Mutations of an antibody Fv against a Micromonospora flavin reductase

Target, Micromonospora flavin reductase (possibly a single domain): MIARPRPHLPMRPAWLCRNCAAPWPCGPAQLALAAEFYGHSIALAFYLAASMQEAIDDAYGLGLCPDLPALHARFLGWLSLARRSHR

Starting Fv, with heavy (HC) and light (LC) chains each numbered sequentially: VH: QVHLVQSGSELKKPGASVKVSCKASGYIFTDLAIKWVRQAPGQGLEWMGWIRTYDGEPAYAQGFTGRFVFSLDTSVDTAFLEISSLKTEDTGIYYCATSEPDDDDDDDDFFYYKDVWGRGTLVTVSS VL: QSVLTQPPSASGTPGQSVNISCSGSSSINGRATIYWYQQLPGTAPKLLIYRNDKRPSGVPDRFSGSKSDTSASLAISGLRSEDEADYYCATLNGDMTRLLFGGGTKLTVL

A model of the two together, with the target as the first chain:
């Protein structure tokens, strides 16, 4: 059975997940990042903010007018939801 | 191979509800998001949003944040679109779609995965 | 509202070439990355062109896409009766999570 699955990493410049084709960070990517950065939530937030800045730059390169509030919600909004899930 | 089978046509009156199903096969259901697209009669395609099948988190496009609900039943690999308080302007064909990741030659050139679409479900709302 | 404008119709005779245009209507300065979809009567849409000018496998080379500073174009050479369909251009939305479709062009083959 048994293709090696592609990792849940972004495919630039559209930032779709290479494995599941969902907008990155996809669900599995969010879980992996939460595990990797366990106990280091500020570092995770910085990592995702840097990723969001790269996505903004990529959007300009694609000729788009980036929707900054929506991109913020996409890249960083799940962090608030993850904290609520732990309550 | 990825395959999506949608439920049959629906005839409804204004104010009723409808639930369209989209059964997936040929892949691990929780690996790929399900997208929903509406096509009103004689009109173009309108992207409604998507649902992440891994955890059931929906995202709705502008204009679809009220009466439209995406949901899943992962026990039968099925996605659902429910439309409540139906209006005559909801008449149209509703498609589900998913993307099959391109495999080995997609590194720097891929901007969008190849879509697999269901055949569409006609919803007719008339008094 | 549509970010992309297409002519509502186009026509040609078998063997001719036709072009279908697609242009941004507001904040798009012609640099937007464009996808093209074909929808045959009674069927689901099919991806025809991605990244402005690339064809997925299985799409005949008589379909080609091009892009200028101000618009994108789908060219169909050697027109056949089975090319009678609706054609949509699309671009990514501002948060790059979905496609925004143009209004579509109905191609008639006479």
């Amino acid at each position: 059975m048994i293709a090696r699955p592609r990792p849940h990493l972004p495919m630039r410049p559209a930032w779709l997940c290479r494995n599941c084709a969902a907008p990155w960070p996809c669900g599995p990517a969010q879980l992996a990042l939460a595990a990797e950065f366990y106990g280091h939530s500020i570092a995770l937030a910085f990592y995702l903010a840097a990723s969001m800045q790269e996505a903004i730059d990529d959007a300009y390169g694609l000729g788009l007018c980036p929707d900054l509030p929506a991109l913020h919600a996409r890249f960083l909004g799940w962090l608030s939801l993850a904290r609520r899930s732990h309550r | 191979q990825v395959h999506l089978v949608q439920s049959g046509s629906e005839l409804k009156k204004p104010g009723a509800s409808v639930k369209v199903s989209c059964k997936a096969s040929g892949y691990i259901f929780t690996d790929l998001a399900i997208k929903w697209v509406r096509q009103a009669p004689g009109q173009g395609l309108e992207w409604m949003g998507w649902i992440r099948t891994y955890d059931g988190e929906p995202a709705y496009a502008q204009g679809f944040t009220g009466r439209f609900v995406f949901s899943l039943d992962t026990s039968v690999d099925t996605a659902f679109l429910e439309i409540s308080s139906l209006k005559t302007e909801d008449t149209g064909i509703y498609y589900c779609a998913t993307s099959e990741p391109d495999d080995d030659d997609d590194d720097d050139d891929f901007f969008y995965y190849k879509d697999v679409w269901g055949r569409g479900t006609l919803v007719t709302v008339s008094s | 509202q549509s970010v992309l404008t297409q002519p509502p119709s186009a026509s040609g005779t078998p063997g001719q070439s036709v072009n279908i245009s697609c242009s941004g209507s507001s904040s798009i300065n012609g640099r937007a990355t464009i996808y093209w979809y074909q929808q045959l009567p009674g069927t689901a849409p099919k991806l025809l062109i991605y990244r402005n000018d690339k064809r997925p496998s299985g799409v005949p080379d008589r379909f080609s896409g091009s892009k200028s500073d101000t618009s994108a174009s789908l060219a169909i050479s050697g027109l056949r009766s089975e090319d009678e369909a609706d054609y949509y251009c699309a671009t990514l939305n501002g948060d790059m999570t979905r496609l925004l479709f143009g209004g579509g062009t109905k191609l008639t083959v006479l």

All structures and binding effects were computed, not measured.

Step 1. HC Ala33 to Ser, in CDR-H1, was predicted to be strongly deleterious. The alanine had only grazed target Cys20 and Ala22. Serine adds just a hydroxyl, but the variant could not be placed reliably on the target, so contacts offered no explanation.

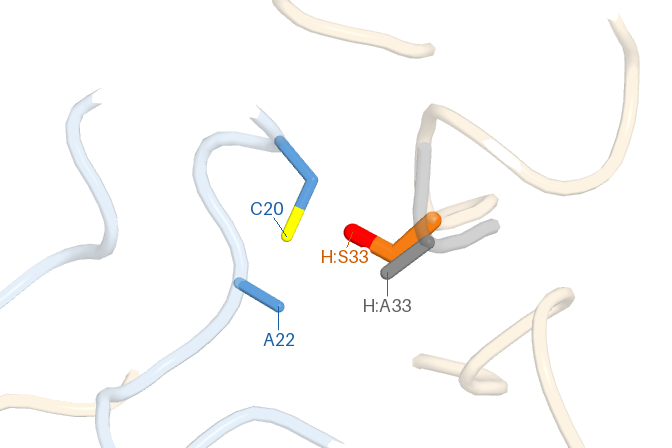
HC Ala33 to Ser near target Cys20 and Ala22, with the old side chain gray, the new one orange and target residues blue. These views use one predicted model apiece and draw its polar contacts as dashes; the text goes by what most predictions agree on, which may be fewer bonds.

Step 2. Pairing HC Ala33 to Ser with HC Pro101 to Leu, in CDR-H3, was strongly disfavored by the calculation. The proline had rested against target Asn19. The binding mode was again uncertain, and because the serine alone had done the same, the leucine's effect remained unknown.

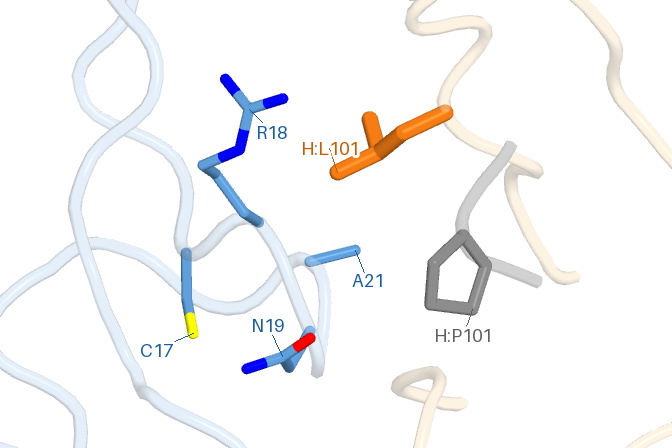
HC Pro101 to Leu near target Cys17, Arg18, Asn19 and Ala21.

Step 3. With HC Asp107 to Glu and HC Tyr113 to Glu, both in CDR-H3, predicted affinity fell sharply. Asp107 had made no lasting contact, whereas Tyr113 had lain against target Met11, Arg18 and Ala21 and hydrogen-bonded to the Cys17 backbone. No dependable complex emerged. Loss of the aromatic ring was the likelier cause, although neither mutation was tested alone.

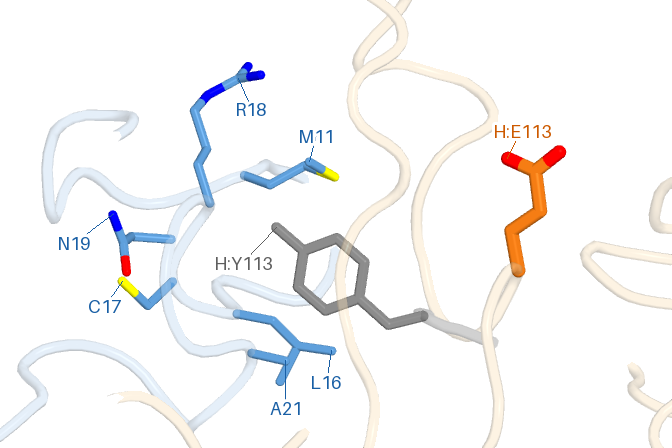
HC Tyr113 to Glu, overlaid on the parent complex, near target Met11, Cys17, Arg18 and Ala21.

Step 4. The variant carrying HC Arg52 to Gln (CDR-H2) and LC Thr97 to Glu (CDR-L3) was expected to be a much weaker binder. Arg52 had contacted target Cys26 and Gly27, while Thr97 had sat against target Pro23 and Arg74. The new complex was too uncertain to show which mutation was responsible.

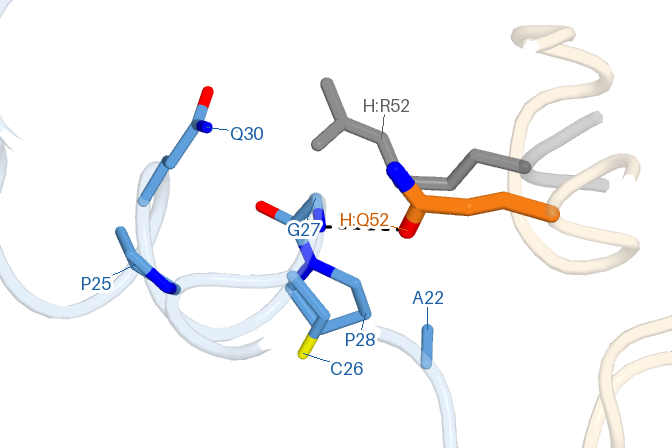
HC Arg52 to Gln near target Ala22, Cys26, Gly27 and Pro28.

Step 5. HC Arg52 to Glu was predicted to be strongly beneficial. The glutamate kept the contact with target Cys26, added one with Ala22 and hydrogen-bonded to the backbone of Gly27. Elsewhere, LC Thr33 gained packing against target Leu62. A carboxylate can accept a hydrogen bond from a backbone amide, which arginine's side chain cannot, and this probably suited the start of the target helix at Gly27. The variant became the parent sequence.

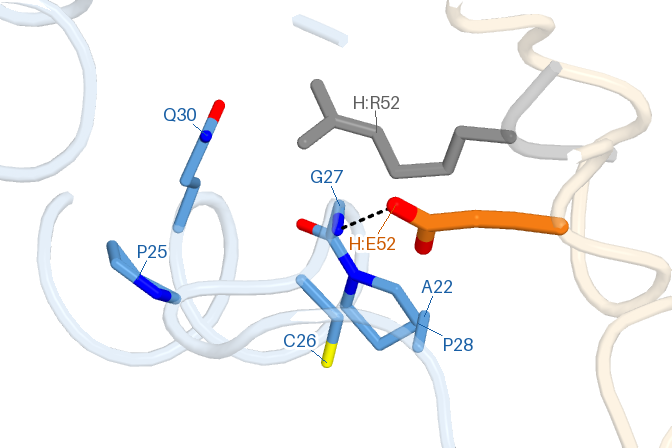
HC Arg52 to Glu near target Ala22, Cys26, Gly27 and Pro28.

Step 6. HC Asp108 to Asn (CDR-H3) together with LC Leu92 to Ile (CDR-L3) lowered predicted affinity greatly. Asp108 had skirted target Met11, Arg12 and Arg18, whereas the asparagine settled against Met11. Isoleucine preserved the contact with target Leu64, and LC Met96 gained a backbone hydrogen bond to target Arg74. These contacts did not explain the loss, though removing a negative charge near arginines may have contributed.

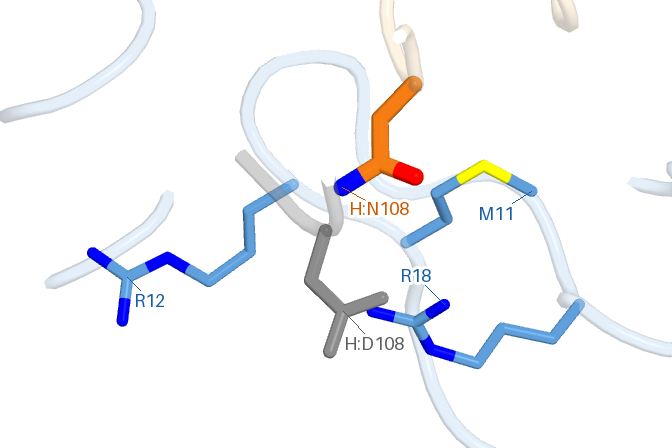
HC Asp108 to Asn near target Met11, Arg12 and Arg18, with the parent overlaid on the variant complex.

Step 7. The calculation disfavored HC Phe110 to Tyr (CDR-H3) combined with LC Ala32 to Asp (CDR-L1). The tyrosine lost phenylalanine's marginal contact with target Met11. Asp32 leaned on target Leu62, and its backbone hydrogen bond shifted there from Gly63. Neighboring LC Thr33 gained contact with target Leu64 but lost its hydrogen bonds to Leu62, suggesting a less favorable pairing of the two loops.

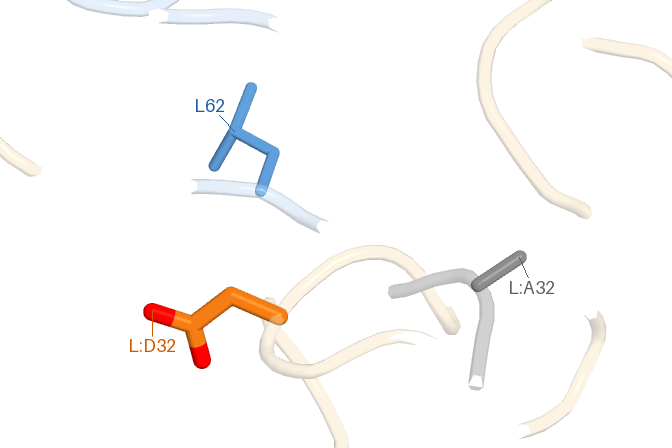
LC Ala32 to Asp beside target Leu62, with the parent overlaid on the variant complex.

Step 8. Predicted affinity dropped steeply with HC Phe110 to Trp and LC Asp95 to Glu (CDR-L3). The tryptophan brushed target Arg12 in place of Met11. Glu95 retained the packing against target Ala70 and Leu71 and the backbone hydrogen bond to Arg74, but its longer side chain brought negative charge close to target Asp67. Repulsion was a plausible cause, although the tryptophan may have shared the blame.

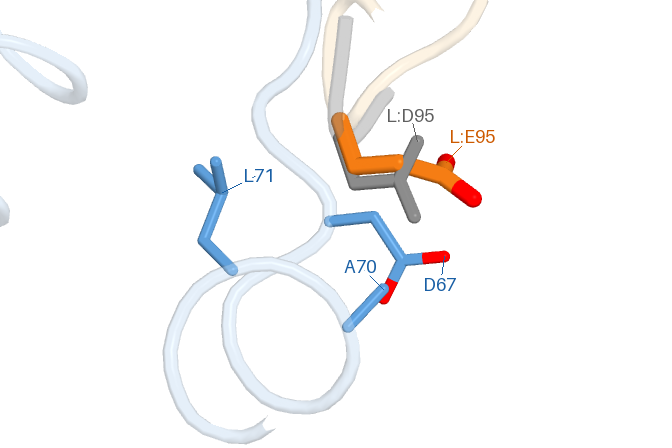
LC Asp95 to Glu near target Asp67, Ala70 and Leu71.

Step 9. HC Pro101 to Leu, this time alone, was predicted to be neutral. In this parent sequence the proline had no persistent target contact, while the leucine reached target Arg18. Nonpolar contact with that flexible, charged side chain apparently added little, and the mutation was not kept.

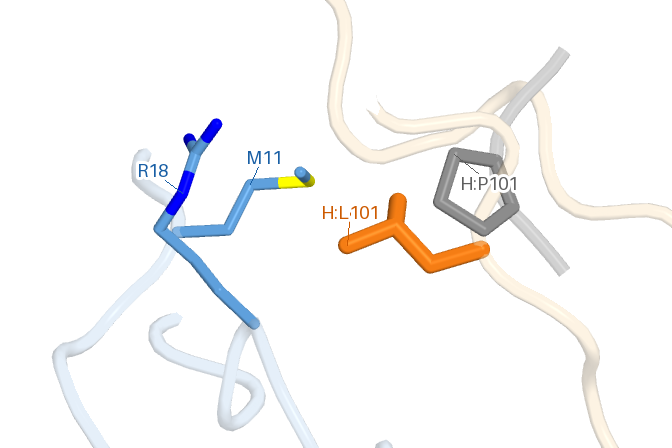
HC Pro101 to Leu near target Met11 and Arg18.

Step 10. HC Ala33 to Ser with HC Ser99 to Ala (CDR-H3) was favored by the calculation. Ser33 kept the alanine's backbone hydrogen bond with target Cys20 and its contact with Ala22, and added a side-chain hydrogen bond to the Cys20 backbone. HC position 99 only grazed target Ala21, before and after. The new bond may have helped, but the serine had been disfavored in step 1, so any benefit probably depended on HC Glu52, HC Ala99 or both. Both mutations entered the parent sequence.

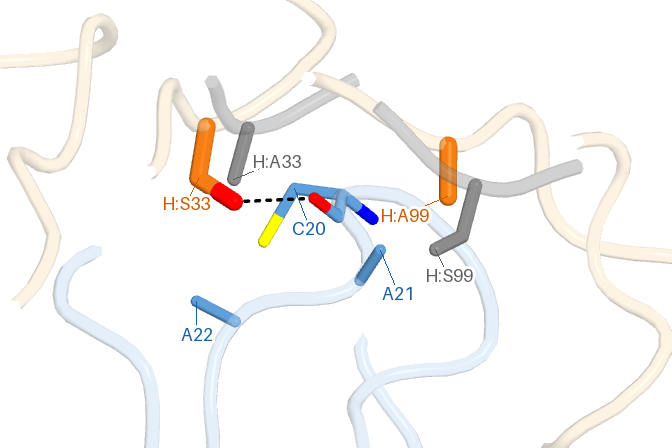
HC Ala33 to Ser and HC Ser99 to Ala near target Cys20, Ala21 and Ala22.

Step 11. On the new parent sequence, HC Pro101 to Leu left predicted affinity essentially unchanged. Glancing contacts with target Arg6 and Asn19 gave way to an equally faint one with Met1, as might be expected at the edge of an interface. The proline was retained.

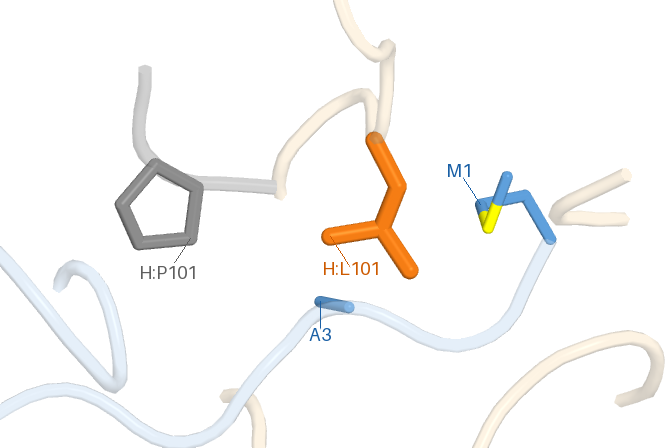
HC Pro101 to Leu near target Met1 and Ala3, with the parent overlaid on the variant complex.

Step 12. HC Tyr54 to Val, in CDR-H2, was predicted to be deleterious. The tyrosine had spanned target Pro28 and Leu31, but valine reached only Pro28. The shorter side chain presumably left part of this nonpolar helix surface uncovered.

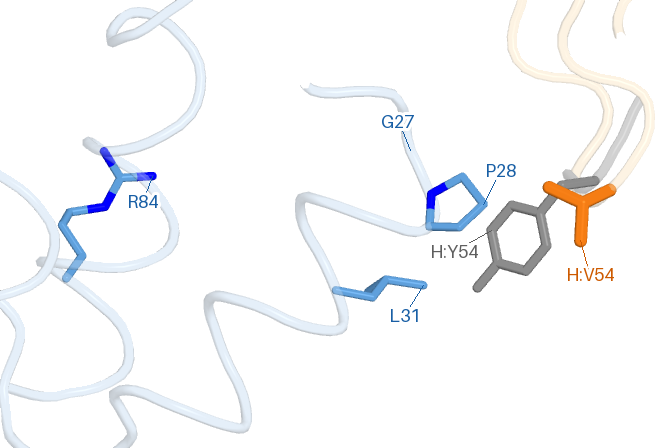
HC Tyr54 to Val near target Gly27, Pro28, Leu31 and Arg84.

Step 13. The combination of HC Tyr54 to Val and HC Pro101 to Leu was expected to be a weaker binder than the parent sequence. Valine again missed target Leu31, and HC Ser33 lost its contact with target Ala22. Leu101 only skimmed target Arg6 and Arg18, where proline had skimmed Arg6 and Asn19. Given steps 11 and 12, the valine probably accounted for the decline.

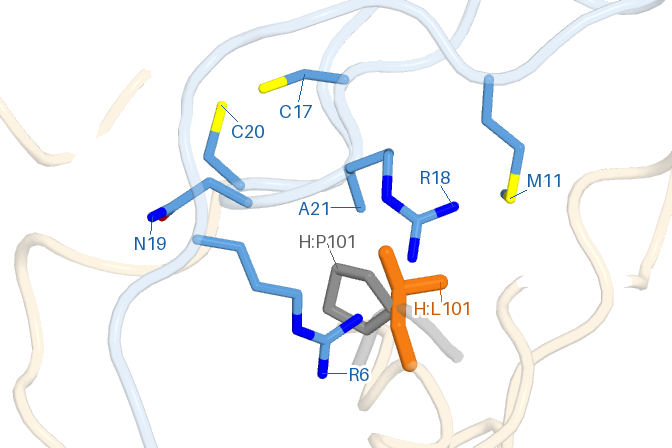
HC Pro101 to Leu near target Arg6, Arg18 and Asn19.

Step 14. HC Tyr113 to Leu with LC Met96 to Asp (CDR-L3) was predicted to be highly deleterious. Tyr113 had engaged target Met11, Ala21 and the Cys17 backbone, while Met96 had nestled among target Ala55, Ala59 and Leu64. The variant had no well-defined binding mode. Either mutation could have been costly, since leucine lacks the ring and hydroxyl, and aspartate would bring charge to a hydrophobic patch.

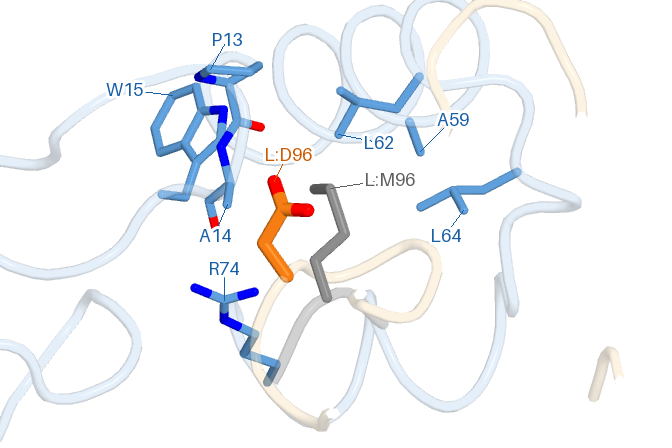
LC Met96 to Asp, overlaid on the parent complex, near target Trp15, Ala59, Leu62 and Leu64.

Step 15. For LC Arg31 to Gln (CDR-L1) with LC Thr97 to Arg, predicted affinity fell substantially. Arg31 had made only slight contact with target Leu62 and Gly63, whereas Thr97 had fitted against target Pro23 and Arg74. The variant's placement was unreliable. As with glutamate in step 4, a long, charged side chain may have been a poor fit at LC position 97, but neither replacement was tested alone.

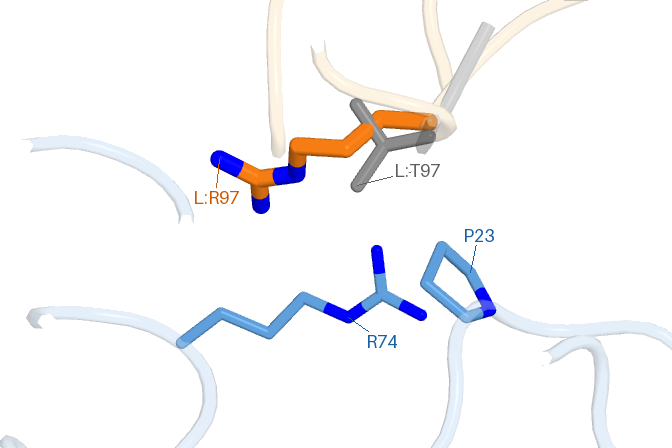
LC Thr97 to Arg near target Pro23 and Arg74.

The best design came from step 10 and carried HC Ala33 to Ser, HC Arg52 to Glu and HC Ser99 to Ala. It was expected to be a much stronger binder than the starting Fv, and its interface was modelled with confidence.

Final sequence: VH: QVHLVQSGSELKKPGASVKVSCKASGYIFTDLSIKWVRQAPGQGLEWMGWIETYDGEPAYAQGFTGRFVFSLDTSVDTAFLEISSLKTEDTGIYYCATAEPDDDDDDDDFFYYKDVWGRGTLVTVSS VL: QSVLTQPPSASGTPGQSVNISCSGSSSINGRATIYWYQQLPGTAPKLLIYRNDKRPSGVPDRFSGSKSDTSASLAISGLRSEDEADYYCATLNGDMTRLLFGGGTKLTVL

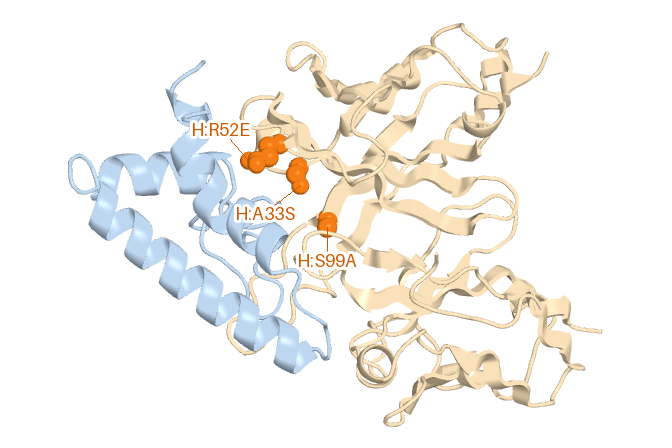
The final complex, with the target pale blue, the binder pale orange and side chains that differ from the start as orange spheres.

Overall, the predictions favored hydrogen bonds to the target's backbone, flanked by nonpolar packing. The clearest gain came from glutamate at HC 52, facing target Gly27. Serine at HC 33, bonded to target Cys20, was favored only alongside HC Glu52 and Ala99. A large side chain at HC 54, here tyrosine, was preferred for covering target Pro28 and Leu31. HC Tyr113 supplied a ring against target Met11 and Ala21 and a bond to Cys17. HC Leu32, Trp50 and Phe110 added hydrophobic contact with target Cys20, Pro23 and the Met11 and Leu16 pair, respectively, while HC Asp55 met target Arg87.

In the light chain, the favored designs kept Thr33 hydrogen-bonded to target Leu62, and Gly94 to target Asp67. They placed hydrophobic LC Leu92 and Met96 against target Leu64, short LC Asp95 against target Ala70 and Leu71, and compact LC Thr97 between target Pro23 and Arg74.

The calculations argued against shortening HC Tyr54 and found no advantage in leucine at HC 101. Less certainly, because these mutations came in pairs, they disfavored replacing HC Tyr113 or Phe110, neutralizing HC Asp108, lengthening LC Asp95 toward target Asp67, and introducing charge at LC 32, 96 or 97.